Biochemist: Which surface does this nanobody cover on its target, the C-terminal zinc-finger domain of DNA topoisomerase I from Vibrionaceae?

The target sequence is: MFIGCESYPECHYIAHMDEEQPQKQIACPACSKGNLVERKSRYGKVFHACDSYPKCDFALNTEPVEGECQECGFKLLTKKKSGLVCADRKCQAVQK

The starting nanobody is: EVQLVESGGGLVQAGGSLRLFCAASGFTISYYDMAWLRQAPGKRREWVALIDDDGDTYYADSVKDRFTISRDNAKNTVSLQMNSLKPEDTAIYFCARDWVPRVDLWGQGTQVTVSS

The two are predicted to dock like this:
């Protein structure tokens, strides 16, 4: 097990580089011990990941939004062009 | 069943063009980032291109300005237009469903061979 799986292009983790943008304090919905932080992938796309990686590998490729999924109760949503969506990979229900 | 199926590979002369296609079944690609990766013989898979669910595109430096990734959510397909092909582009090309922190679904791949 290794941190920063940069040798494997299928893994988005690279050395973290801080952004100039402000970063919200959103608790990780998967482990509740970490917080979500912005990271840039090796190809420059921003994603949001639990700062307890590798112990927790929760991540989102879109903006996290605090809230609770109406369908499954998961305690994080994410903003997509289609609207607010459940941030749980297993659900992904679009919210009203 | 959930799967990705690539097509459009083949043999092409250096400087030529080829268009790859990826058909998804069992799920709707509209929620996902979609990507192409490739693997040359004896090498590890490398990143080629990604198109996110909002339509923004990202490319490896080695293919930038030569390759174009696109998606058609209505047809549930992803494409890779490859221009100005070089022998070093020879590889098996894989369509992938990307869900950070890693790819979570792969196709079987389609062979692209670029002769000099």
């Amino acid at each position: 097990m290794f941190i920063g799986c940069e040798s494997y292009p299928e893994c988005h983790y690279i050395a973290h580089m801080d952004e100039e943008q402000p970063q919200k304090q959103i608790a990780c919905p998967a482990c509740s011990k970490g917080n979500l932080v912005e990271r840039k992938s090796r190809y420059g796309k921003v994603f949001h990941a639990c700062d307890s990686y590798p112990k927790c590998d929760f991540a989102l490729n879109t903006e996290p939004v605090e809230g609770e999924c109406q369908e499954c109760g998961f305690k994080l949503l994410t903003k997509k062009k289609s609207g607010l969506v459940c941030a749980d990979r297993k659900c992904q229900a679009v919210q009203k | 069943e959930v799967q990705l199926v690539e097509s459009g590979g083949g043999l092409v002369q250096a400087g030529g063009s080829l268009r790859l296609f990826c058909a998804a079944s069992g799920f709707t690609i509209s929620y996902y980032d979609m990507a192409w990766l490739r693997q040359a013989p004896g090498k590890r898979r490398e990143w080629v291109a990604l198109i996110d669910d909002d339509g923004d595109t990202y490319y490896a430096d080695s293919v930038k300005d030569r390759f174009t990734i696109s998606r058609d959510n209505a047809k549930n397909t992803v494409s890779l237009q490859m221009n100005s092909l070089k022998p070093e582009d020879t590889a098996i090309y894989f369509c992938a469903r990307d869900w950070v922190p890693r790819v979570d679904l792969w196709g079987q791949g389609t062979q692209v061979t670029v002769s000099s």

Structural biologist: It covers strands and loops where exposed aromatic rings sit among lysines and arginines. All structures and binding outcomes here are computational estimates, not measurements. Residues are numbered sequentially along each chain, without an antibody scheme.

Biochemist: What happens with D54E/P101A, in the binding loops CDR2 and CDR3?

Structural biologist: The variant ranks higher and becomes the parent for further substitutions. The longer Glu54 keeps contact with target Lys81 and also reaches Lys80. Binder Pro101 met target His12 and Tyr13, whereas Ala101 lies against Phe47. As the pose shifts, binder Asp104 gains a salt bridge to target Arg89, and binder Asp33 loses its bridge to target Lys45. Either substitution could be responsible.

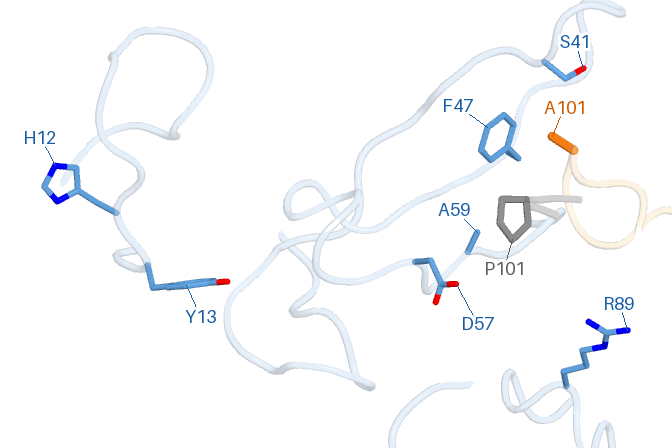
P101A near target His12, Tyr13 and Phe47, with the old side chain gray, the new one orange and target residues blue. Only one of the repeated predictions is pictured each time, with dashes for its possible hydrogen bonds; a bond that most other predictions lack is treated as absent in the text.

Biochemist: And W99R, in CDR3?

Structural biologist: That is a predicted loss. Trp99 rested against target Arg89, while Arg99 pairs with target Asp57 in a shifted pose that breaks binder Asp104's salt bridge. An aromatic ring probably suits Arg89 better than another positive charge does.

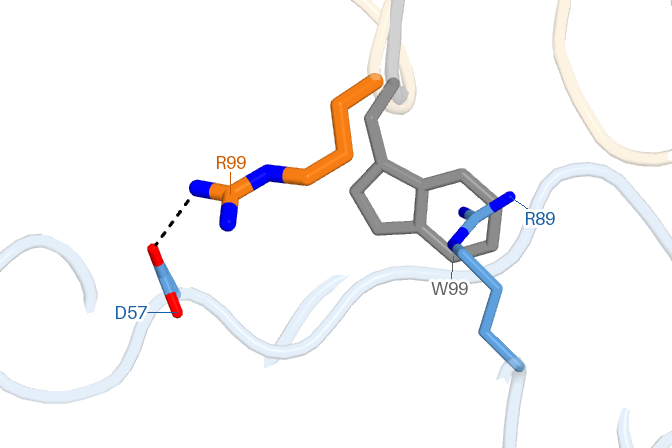
W99R with target Asp57 and Arg89, the old binder overlaid on the new pose.

Biochemist: How does D52E/R102Y fare, across CDR2 and CDR3?

Structural biologist: It ranks lower. Glu52 preserves the salt bridge to target Lys45, but Tyr102 finds no stable partner, giving up arginine's packing against target Tyr53 and pairing with Asp57. That seems the likelier cause, although the substitutions come together and the pose moves.

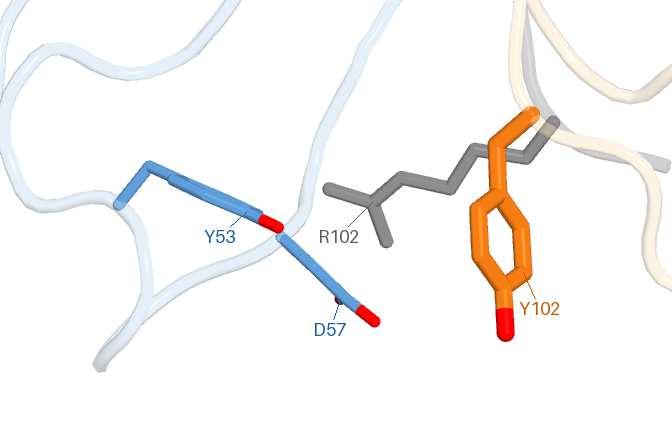
R102Y with target Tyr53 and Asp57.

Biochemist: What about D104E, in CDR3?

Structural biologist: The ranking is essentially unchanged, so Asp104 stays. Both acids pair with target Arg89, which apparently tolerates either length.

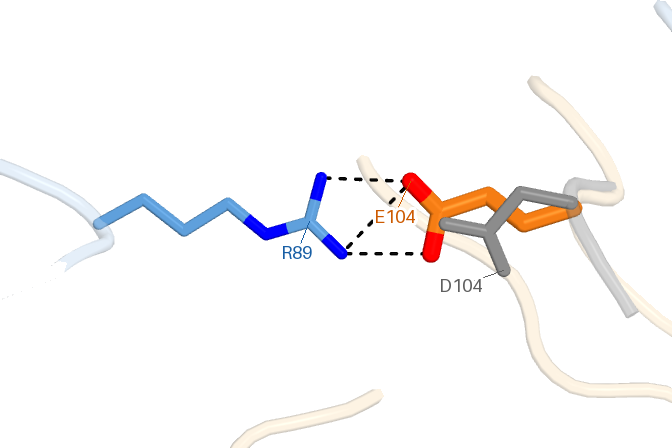
D104E with target Arg89, the old binder overlaid on the new pose.

Biochemist: And V100L, in the same loop?

Structural biologist: The modelled interface deteriorates. Val100 nestles against target Phe47, Ala59, Leu60 and Asn61, but leucine meets only Phe47 and Ala59. The binder shifts and its Asp104 salt bridge disappears, suggesting that the larger side chain fits poorly.

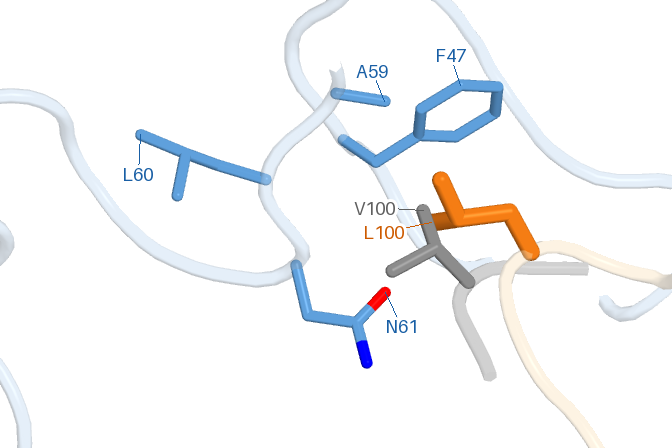
V100L with target Phe47, Ala59, Leu60 and Asn61, the old binder overlaid on the new pose.

Biochemist: What does Y31S do in CDR1?

Structural biologist: It brings a predicted gain and is carried forward. Tyrosine leaned on target Gln92, and the small serine hydrogen-bonds to it instead, perhaps a better match for that polar amide. Binder Asp33 also recovers its salt bridge to target Lys45.

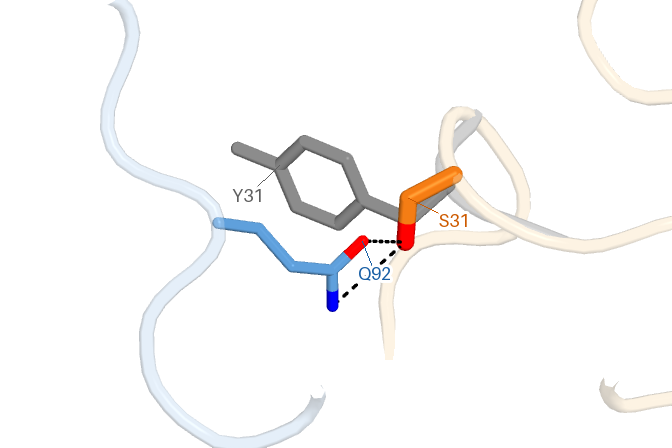
Y31S with target Gln92, the old binder overlaid on the new pose.

Biochemist: What about Y58N, in CDR2?

Structural biologist: It ranks far below the parent. Tyr58 lay against target Tyr43 and Lys45, whereas asparagine only grazes Tyr43, and the pose changes. A short amide presumably cannot replace the ring's broad packing surface.

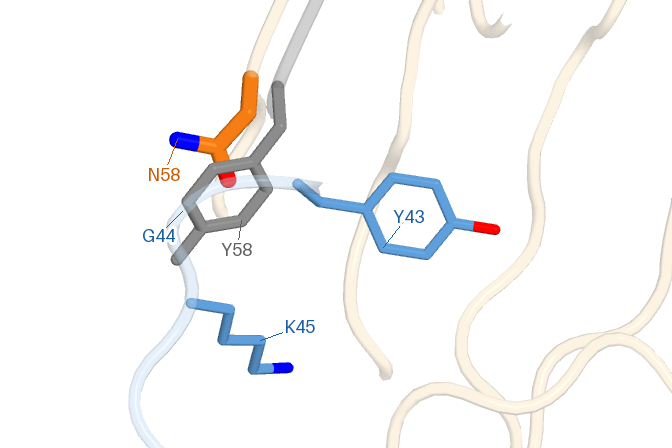
Y58N with target Tyr43, Gly44 and Lys45.

Biochemist: And L50G, also in CDR2?

Structural biologist: The predicted loss is large. Leu50 pressed against target Tyr43, and glycine has no side chain to fill that space. The binder repositions, its Trp99 leaving target Gln92 and its Val100 leaving target Leu60, so the leucine may help seat the wider interface.

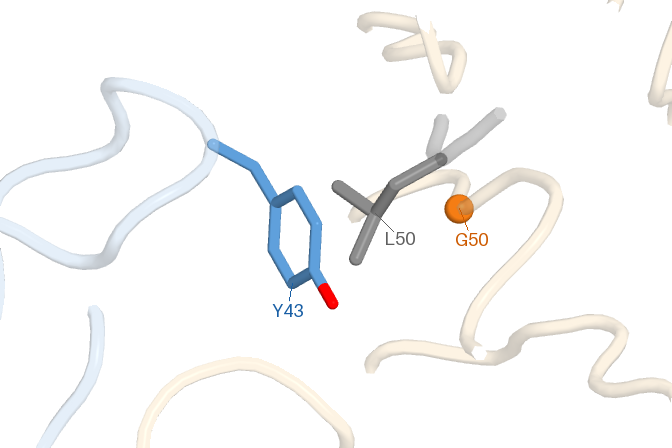
L50G with target Tyr43.

Biochemist: How does I29L/D98L do, in CDR1 and CDR3?

Structural biologist: The calculation favors it, making it the new parent. Neither residue at position 29 makes lasting target contact. Leu98 replaces aspartate's hydrogen bond to target Tyr43 with nonpolar packing, which plausibly suits the ring, though this variant does not isolate that effect. In the shifted pose, binder Arg102 gains packing against target Tyr53, while binder Asp33 again loses its salt bridge.

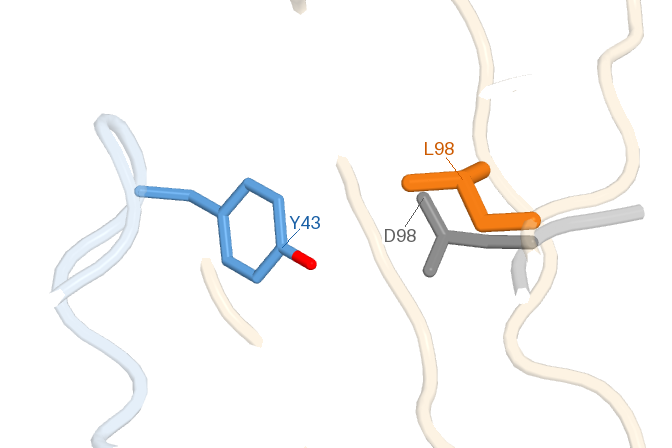
D98L with target Tyr43.

Biochemist: What follows from D33V, in CDR1?

Structural biologist: The modelled interface deteriorates sharply. Asp33 hydrogen-bonded to target Asn61, which valine's side chain cannot do, and valine merely brushes Asn61 and Lys45. Binder Tyr58 also loses contact with target Tyr43. A small polar group seems to fit here.

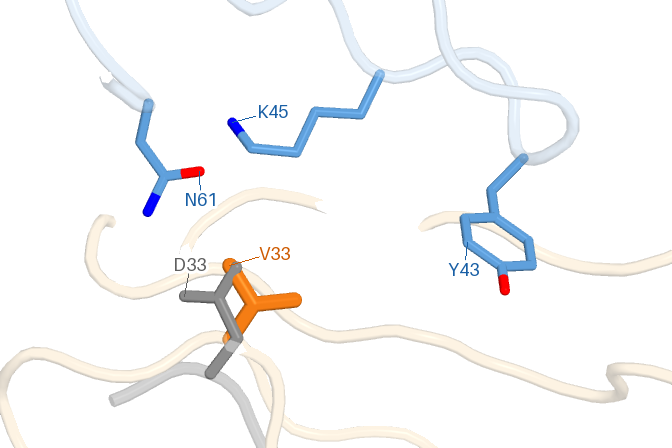
D33V with target Tyr43, Lys45 and Asn61.

Biochemist: And Y58T/R97I, in CDR2 and CDR3?

Structural biologist: It is strongly disfavored. Thr58 hydrogen-bonds to the backbone of target Tyr43 but gives up the ring's packing against Tyr43 and Lys45. Ile97 removes a positive charge near target Arg89 and makes no stable contact. Given Y58N, losing the ring probably outweighs any relief from repulsion.

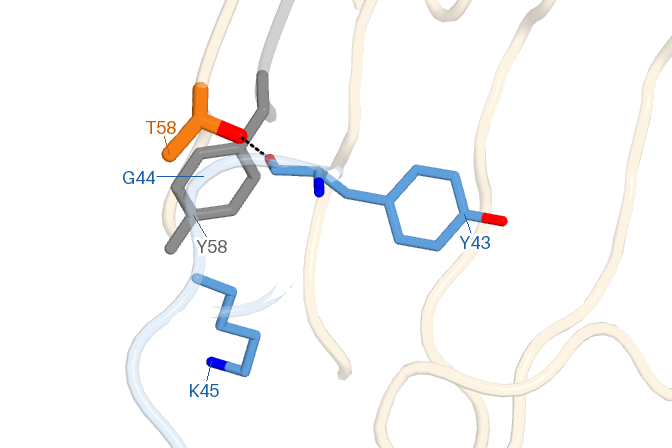
Y58T with target Tyr43, Gly44 and Lys45.

Biochemist: What about D33Y/E54W, in CDR1 and CDR2?

Structural biologist: This variant ranks far lower. Tyr33 trades the hydrogen bond to target Asn61 for one to Lys45, and lies against both residues and Tyr43. Trp54 touches target Lys81 but leaves Lys80. Binder Asp53 and Asp56 lose their salt bridges to Lys80 and Lys81, respectively. Added bulk may disrupt charge pairing, but neither substitution can be blamed alone.

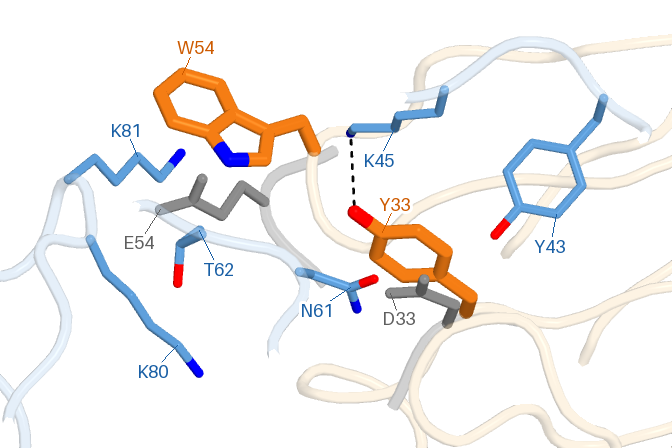
D33Y/E54W with target Tyr43, Lys45, Asn61, Lys80 and Lys81.

Biochemist: And D56E/L98F, in CDR2 and CDR3?

Structural biologist: It comes out about level, and the parent stays. Glu56 loses aspartate's salt bridge to target Lys81, while Phe98 rests against target Tyr43 as leucine did. The effects could both be small, or could cancel.

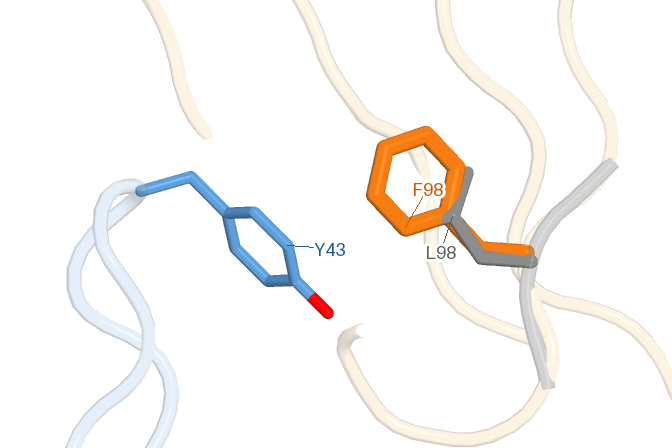
L98F with target Tyr43.

Biochemist: How about S31D/L50W, in CDR1 and CDR2?

Structural biologist: That gives a large predicted loss. Asp31 packs against target Gln92, which serine only skims in this parent. Trp50 meets target Ser41 and Lys45 instead of Tyr43. As with L50G, lost Tyr43 packing may explain the result, though Asp31 could contribute.

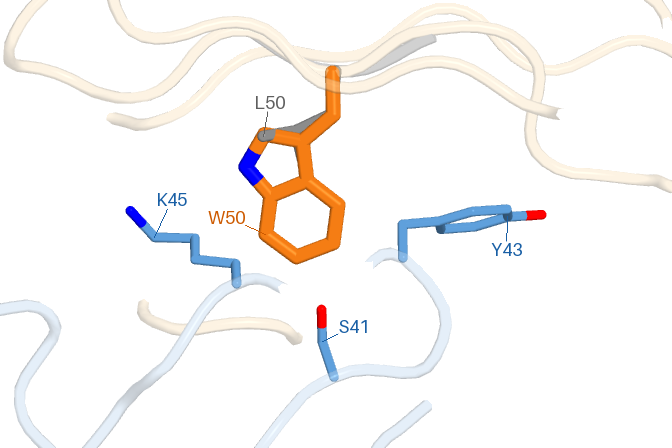
L50W with target Ser41, Tyr43 and Lys45.

Biochemist: What does V100P do in CDR3?

Structural biologist: The ranking falls steeply. Proline touches the same target residues as valine, although binder Arg102 stops packing against target Tyr53. The contacts hardly explain so large a drop; proline may constrain the loop unfavorably.

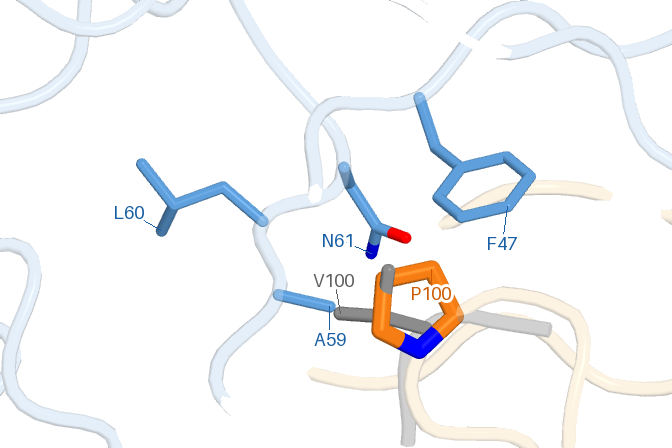
V100P with target Phe47, Ala59, Leu60 and Asn61.

Biochemist: And E54D/L98E, in CDR2 and CDR3?

Structural biologist: The calculation disfavors it. The shorter Asp54 retains target Lys81 but no longer reaches Lys80. Glu98 still lies against target Tyr43 and hydrogen-bonds to it and His12 as the pose shifts. Reduced reach or the cost of burying a charge could be responsible.

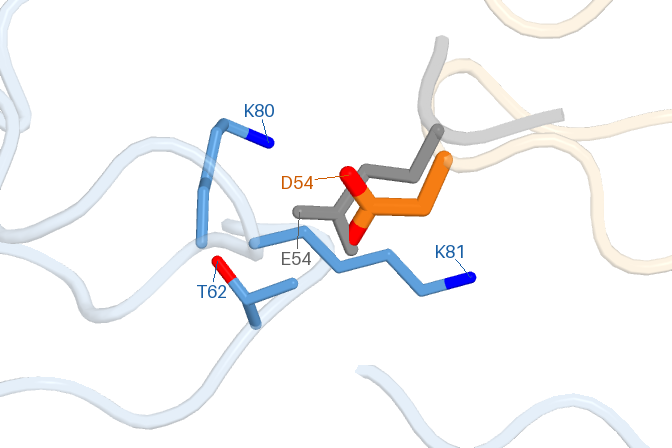
E54D with target Thr62, Lys80 and Lys81.

Biochemist: Which design ranks best overall?

Structural biologist: The one carrying I29L/Y31S/D54E/D98L/P101A. It ranks far above the start, with moderate confidence in its predicted interface.

Its sequence is: EVQLVESGGGLVQAGGSLRLFCAASGFTLSSYDMAWLRQAPGKRREWVALIDDEGDTYYADSVKDRFTISRDNAKNTVSLQMNSLKPEDTAIYFCARLWVARVDLWGQGTQVTVSS

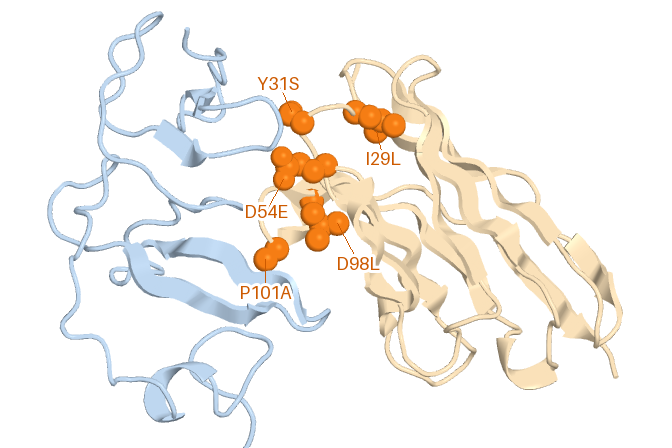
The final complex, with the target pale blue, the binder pale orange and side chains that differ from the start as orange spheres.

Biochemist: So what does this target want from a binder?

Structural biologist: The predictions favor surrounding target Tyr43 with binder Leu50, Tyr58 and probably a hydrophobic residue at 98. They prefer valine at binder position 100, against the target patch around Phe47, and Trp99 beside target Arg89.

Around that packing, the favored design matches charges: CDR2 acids face target Lys45, Lys80 and Lys81, binder Arg102 pairs with target Asp57, and either acid at 104 pairs with target Arg89. Small polar residues suit CDR1, with Ser31 near target Gln92 and Asp33 bonding to target Asn61. Binder Glu54 and Ala101 are favored together.

The calculations argue against removing the ring at binder position 58, greatly resizing Leu50, putting leucine or proline at 100, or exchanging Asp33 for a nonpolar or bulky residue. A new hydrogen bond or salt bridge is no assurance of a predicted gain when it costs existing packing.